Client: My target is an anti-sigma factor antagonist from a Chloroflexota bacterium: MVETTQFDKVDVIKASGRIDSHTAPELKEAFDGLLEKKRYSLVIDMSEIDFLSSSGVWVLLETQKRCRRRKRGDLVIASANDNIQKTLDLAGLMHFMKMYEDVDAAVGSF

The starting nanobody is: QVQLVESGGGLVQAGGSLRLSCAASGFTRSVIIRAWYRQAPGKEREWVAAIAVIGGETKYADSVKGRFTISRDNAKNTVYLQMNSLKPEDTAVYYCYVFDTGRYWGQGTQVTVSA

Modelled complex:
Amino acid sequence: MVETTQFDKVDVIKASGRIDSHTAPELKEAFDGLLEKKRYSLVIDMSEIDFLSSSGVWVLLETQKRCRRRKRGDLVIASANDNIQKTLDLAGLMHFMKMYEDVDAAVGSF
Amino acid sequence: QVQLVESGGGLVQAGGSLRLSCAASGFTRSVIIRAWYRQAPGKEREWVAAIAVIGGETKYADSVKGRFTISRDNAKNTVYLQMNSLKPEDTAVYYCYVFDTGRYWGQGTQVTVSA
């Protein structure tokens, strides 16, 4: 399940449950919709995500690339639990994406 | 399915250079990040550098910034680590790494930097 909340020029995308090959397309559609509206300052709220596959990691990295094109913005991560942080570390994504303890910190980073 | 083969290690004097190669086969479009790690005797394996396959962005550990460069040749499905201004503390077995449908490691190549 994916929900989007707007904070001035920052959009927070909250996903819950598993992000796998079945559900990653829903996440991608949410990001694509925001990019079509020229919203490039994005936070992925991972507080209710309990699993993240390579399909999910690909969506995150591709979306971040699109946000950063011409230095327009970024995609940052908020509220990842310990298991998700381990997955991001093992995938190598922690080296390419900024992480924050909570949504307020992530929003404030813009 | 995914096979990673490192080469280019050896013995070099401090201040010298080496270029490591990691040839890969069996990759799918889900390959996202390629990286180099290293492990000195008695120490944990540590991250050295990474390159994102989409976009080509590179990142480096603080200990190697300015001295090491990761690059790729997509036609050869090969990633390189150019190591300049080598120090004795760079001595380690260097491993290439891929995250695809799982975690894949090469067999490693020894780099030894003499004082």

How does it sit?

Consultant: Every structure and outcome here is a computer prediction, with nothing measured. Numbering runs sequentially along each chain, with no antibody scheme.

The binder lies against a mostly helical surface. In CDR1, I32 meets target S54, V57, W58 and L61, while I33 meets target L61, G92, L93 and F96. Framework W47 and CDR2 residues A50, A52, E57 and K59 gather around target H95 and F96. Binder E57 also forms a salt bridge with target R68, and binder I54 touches target E62. In CDR3, Y97, F99 and R103 together cover target S54, L90 and A91.

Client: What does K59->N do? That CDR2 lysine rests against target H95 and F96.

Consultant: The variant ranks about the same, so the lysine stays. Asparagine hydrogen-bonds to the backbone of target H95, while binder I54 loses target E62. The new bond may simply offset the lost packing.

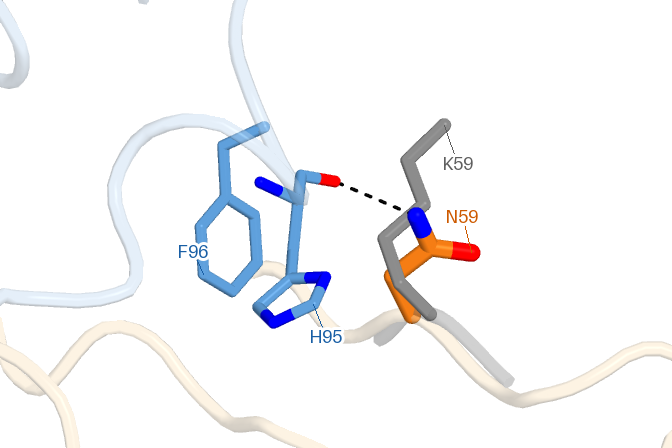
K59->N beside target H95 and F96, with the old side chain gray, the new one orange and target residues blue. Each close-up shows one of several predicted models, with close polar atoms joined by dashes; the text follows the consensus of the predictions, so the two can differ.

Client: And F99->Y in CDR3, where the phenylalanine touches target S54 and A91?

Consultant: This is superior by the score and becomes the working design. Tyrosine lies against target L90 and A91, and binder S30 gains contact with target S54. Adding a hydroxyl to the ring may suit this partly polar patch.

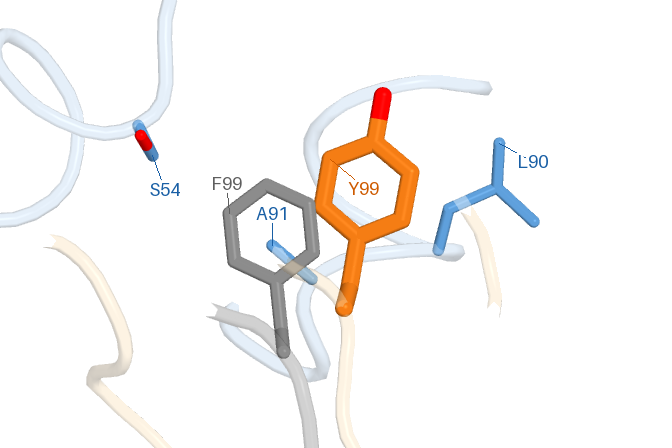
F99->Y with target S54, L90 and A91.

Client: In CDR1, I32 contacts target S54, V57, W58 and L61. How does I32->L fare?

Consultant: It ranks worse. The binder cannot be placed reliably, so there are no new contacts to interpret. Leucine is just as large and hydrophobic, which suggests that isoleucine's branching matters.

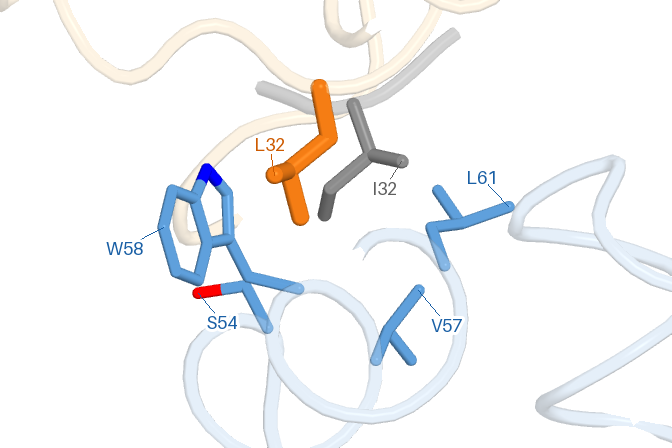
I32->L with target S54, V57, W58 and L61.

Client: What about E57->Y in CDR2? The glutamate pairs with target R68 and touches target F96.

Consultant: The swap is computed to be unfavorable, and the binding arrangement becomes uncertain. Neutral tyrosine cannot keep the salt bridge, which is a plausible cause.

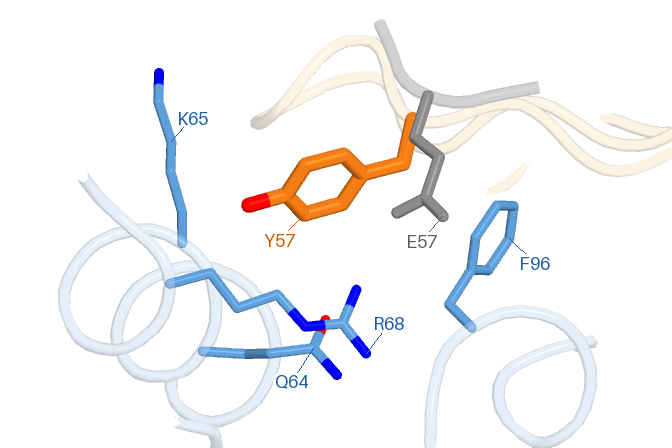
E57->Y with target Q64, K65, R68 and F96.

Client: Its neighbor T58 only grazes target F96. What comes of T58->S?

Consultant: The ranking is essentially unchanged, and threonine stays. Serine grazes the same residue, although binder S30 stops packing against target S54. The threonine's methyl group seems to contribute little.

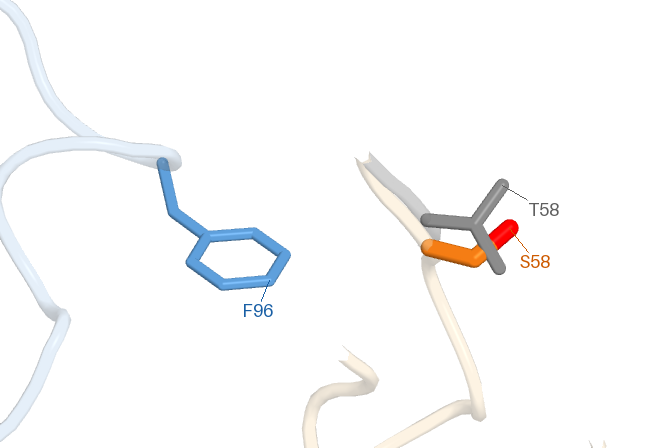
T58->S with target F96.

Client: Take S30->P in CDR1. The serine touches target S54 and hydrogen-bonds to it.

Consultant: That ranks better and joins the working design. Proline settles against target W58, and hydrogen bonds appear from binder R29 to target S55 and from binder D100 to target S54. Proline rings often stack well on tryptophan, and the stiffer backbone may also steady the loop.

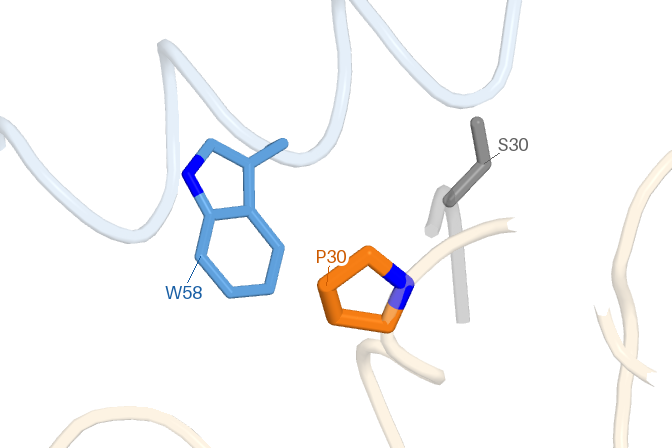
S30->P with target W58, the old binder laid onto the new pose.

Client: Binder I32 now touches target S54, V57 and W58. What happens with I32->F?

Consultant: It is far inferior by the score. Phenylalanine keeps target V57 and W58 and reaches L61, but leaves S54. The ring is probably too bulky to fit comfortably here.

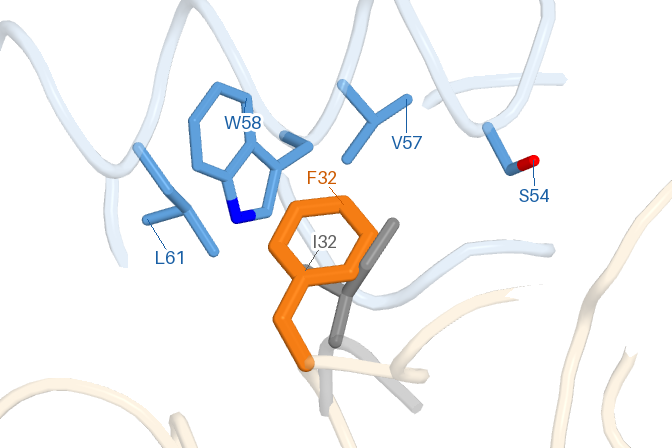
I32->F with target S54, V57, W58 and L61.

Client: And G55->L, at a CDR2 glycine with no consistent target contact?

Consultant: It comes out about level and is not kept. Leucine reaches target K65, but binder P30 loses target W58, and the hydrogen bonds from binder R29 and D100 disappear. The gain and losses may cancel.

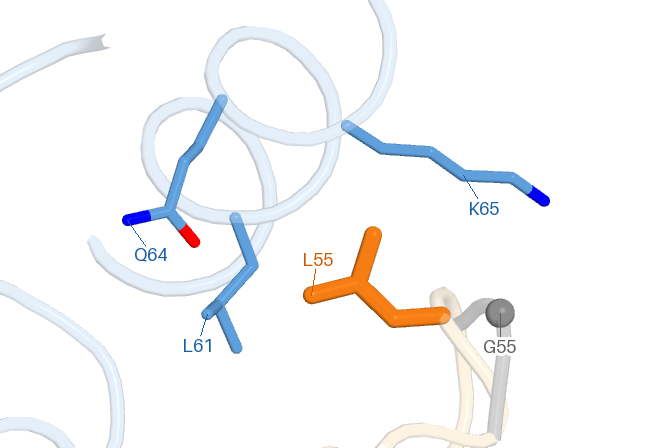
G55->L with target L61, Q64 and K65.

Client: How about I32->Y, replacing the isoleucine against target S54, V57 and W58?

Consultant: This variant ranks worse. Tyrosine touches target S54 and W58 but gives up V57. Together with leucine and phenylalanine, it suggests a site that prefers isoleucine's compact shape, branched close to the backbone.

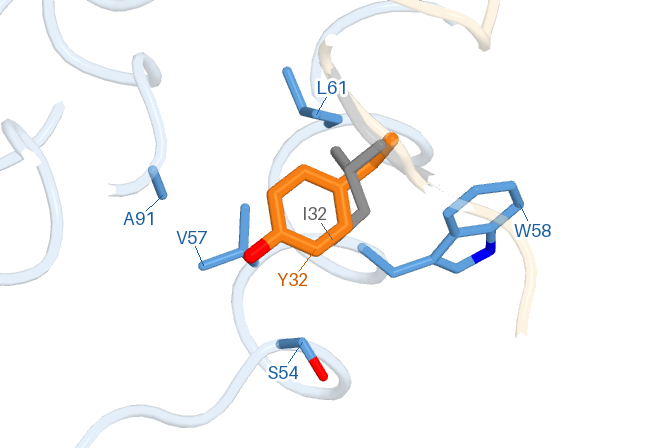
I32->Y with target S54, V57, W58, L61 and A91.

Client: Binder Y99 lies against target L90 and A91. What does Y99->D give?

Consultant: It is computed to be strongly unfavorable. The binder sits differently, with aspartate touching target S53 and S54 and hydrogen-bonding to the latter's side chain and backbone. Those bonds apparently cannot replace the ring's packing.

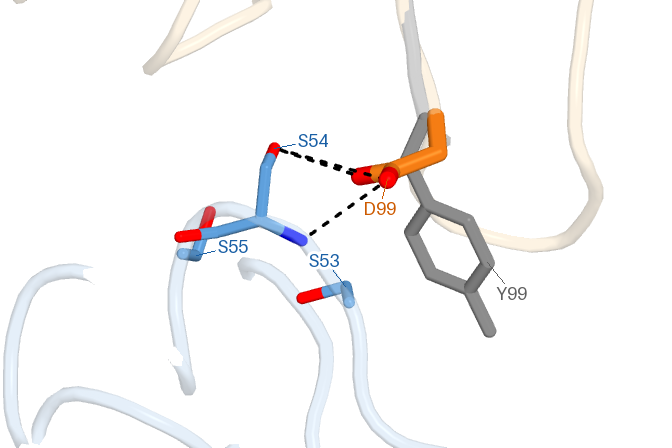
Y99->D with target S53, S54 and S55, the old binder laid onto the new pose.

Client: What of A50->F in CDR2, where alanine meets target F96?

Consultant: It ranks far worse, and no trustworthy placement emerges. Alanine probably leaves room for the target's ring, which a second ring would crowd.

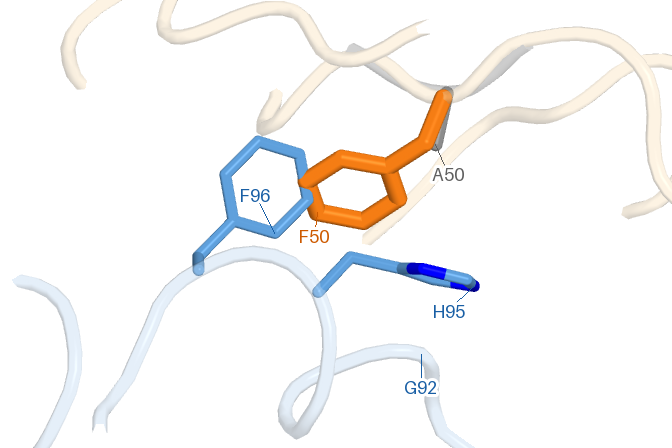
A50->F with target G92, H95 and F96, the variant laid onto the earlier design's pose.

Client: In CDR3, D100 hydrogen-bonds to target S54. How does D100->S compare?

Consultant: By the score it is far superior, and it becomes the working design. Serine bonds to target S54 through its own backbone. Binder Y97 now touches target A91 and bonds to its backbone, binder Y99 gains target S54 while losing L90, and binder R29 loses its bond to target S55. A small, uncharged residue may let CDR3 settle more closely.

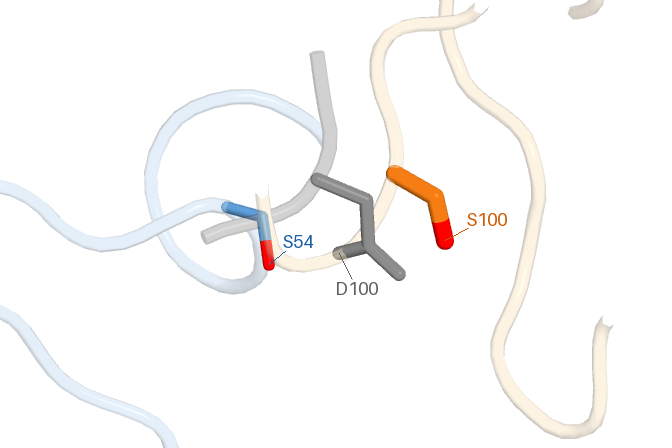
D100->S with target S54.

Client: And I54->A? This CDR2 isoleucine now spans target W58, L61, E62 and K65.

Consultant: That swap is computed to be unfavorable. Alanine retains only target W58, which binder V53 now touches and binder P30 leaves. A methyl group is probably too short to cover this stretch of helix.

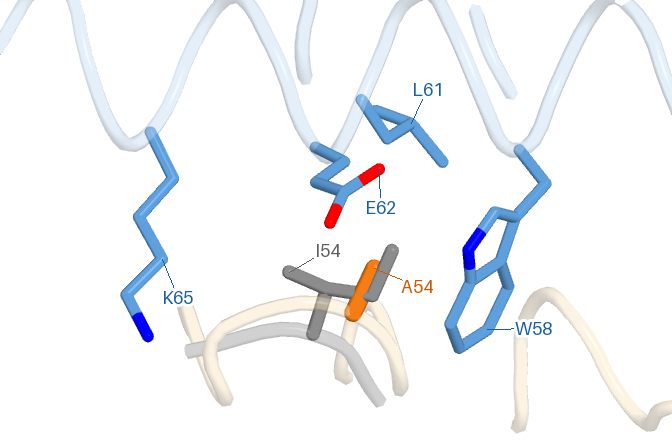
I54->A with target W58, L61, E62 and K65.

Client: In CDR3, T101 just brushes target S54. What does T101->N do?

Consultant: The ranking hardly moves, so threonine remains. Asparagine makes the same glancing contact, suggesting that either modest polar side chain fits.

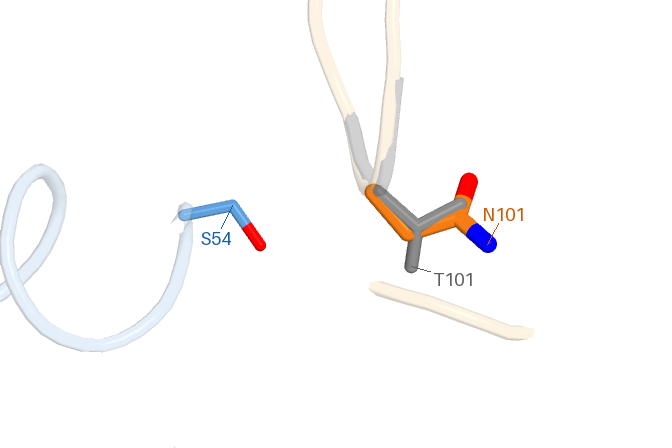
T101->N with target S54.

Client: And T101->Y, starting from that same light contact with target S54?

Consultant: It ranks far worse. Tyrosine lies against target S54 and S55, and its backbone bonds to S54. Binder Y99 also bonds to that serine and binder I33 gains target L61, but binder S100 loses its backbone bond. The added contacts do not explain the drop, though the lost bond might.

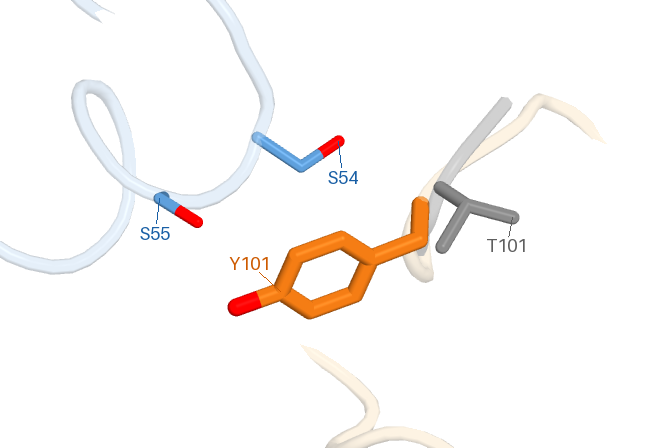
T101->Y with target S54 and S55.

Client: Binder Y99 currently touches target S54, V57 and A91. What about Y99->L?

Consultant: The variant is far inferior by the score. Leucine holds only target A91, although binder I33 gains target L61. Hydrophobicity alone seems insufficient without the reach of an aromatic ring.

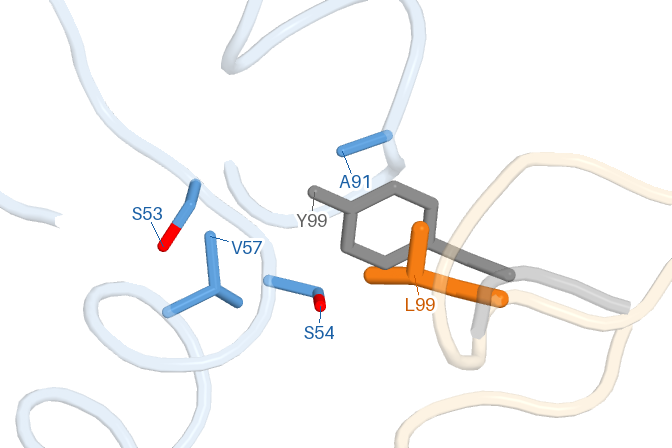
Y99->L with target S53, S54, V57 and A91.

Client: How does S100->V fare, where the binder's backbone bonds to target S54?

Consultant: It is computed to be strongly unfavorable. Valine keeps that bond, so the contacts offer no explanation. Perhaps its branched, nonpolar side chain suits the loop poorly.

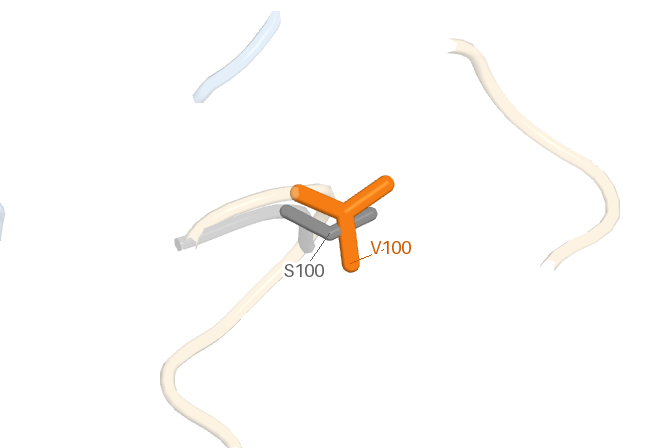
S100->V, with no target residue close enough to be drawn.

Client: Which design is best overall?

Consultant: The one carrying S30->P + F99->Y + D100->S, which ranks far better than the start and has a confidently predicted interface. Its sequence is: QVQLVESGGGLVQAGGSLRLSCAASGFTRPVIIRAWYRQAPGKEREWVAAIAVIGGETKYADSVKGRFTISRDNAKNTVYLQMNSLKPEDTAVYYCYVYSTGRYWGQGTQVTVSA

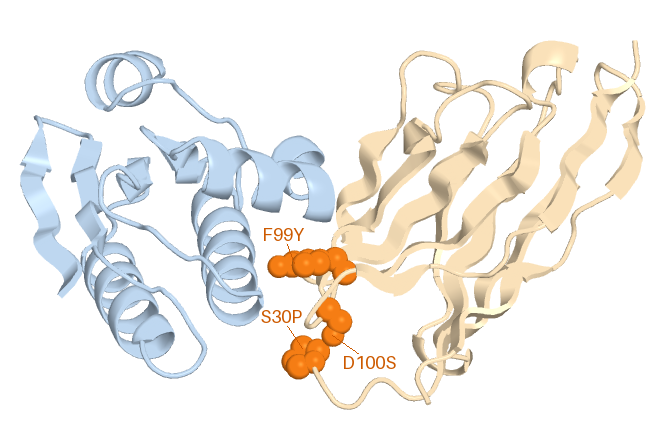
The whole final complex, with the target pale blue, the binder pale orange and the side chains that differ from the start as orange spheres.

Client: So what does this target want from a binder?

Consultant: The predictions favor closely fitted hydrophobic side chains along the helix bearing target W58: binder P30, I32 and I54. Around target H95 and F96, they favor a small residue at binder position 50 and a glutamate at 57 to pair with target R68. Binder I33, W47, A52 and K59 complete that patch, though of these only K59 is varied, and it tolerates asparagine.

In CDR3, they favor tyrosine at 99 against target S54, V57 and A91, and a small, neutral serine at 100. Binder Y97 bonds to the backbone of target L90 and A91, and binder R103 touches target L90, but neither is varied.

The predictions argue against leucine or aromatics at binder position 32, bulky rings at 50 or 101, trimming 54, replacing the acid at 57 with tyrosine, removing the ring at 99, and aspartate or valine at 100. Extra contacts appear to be worth little when they displace existing ones.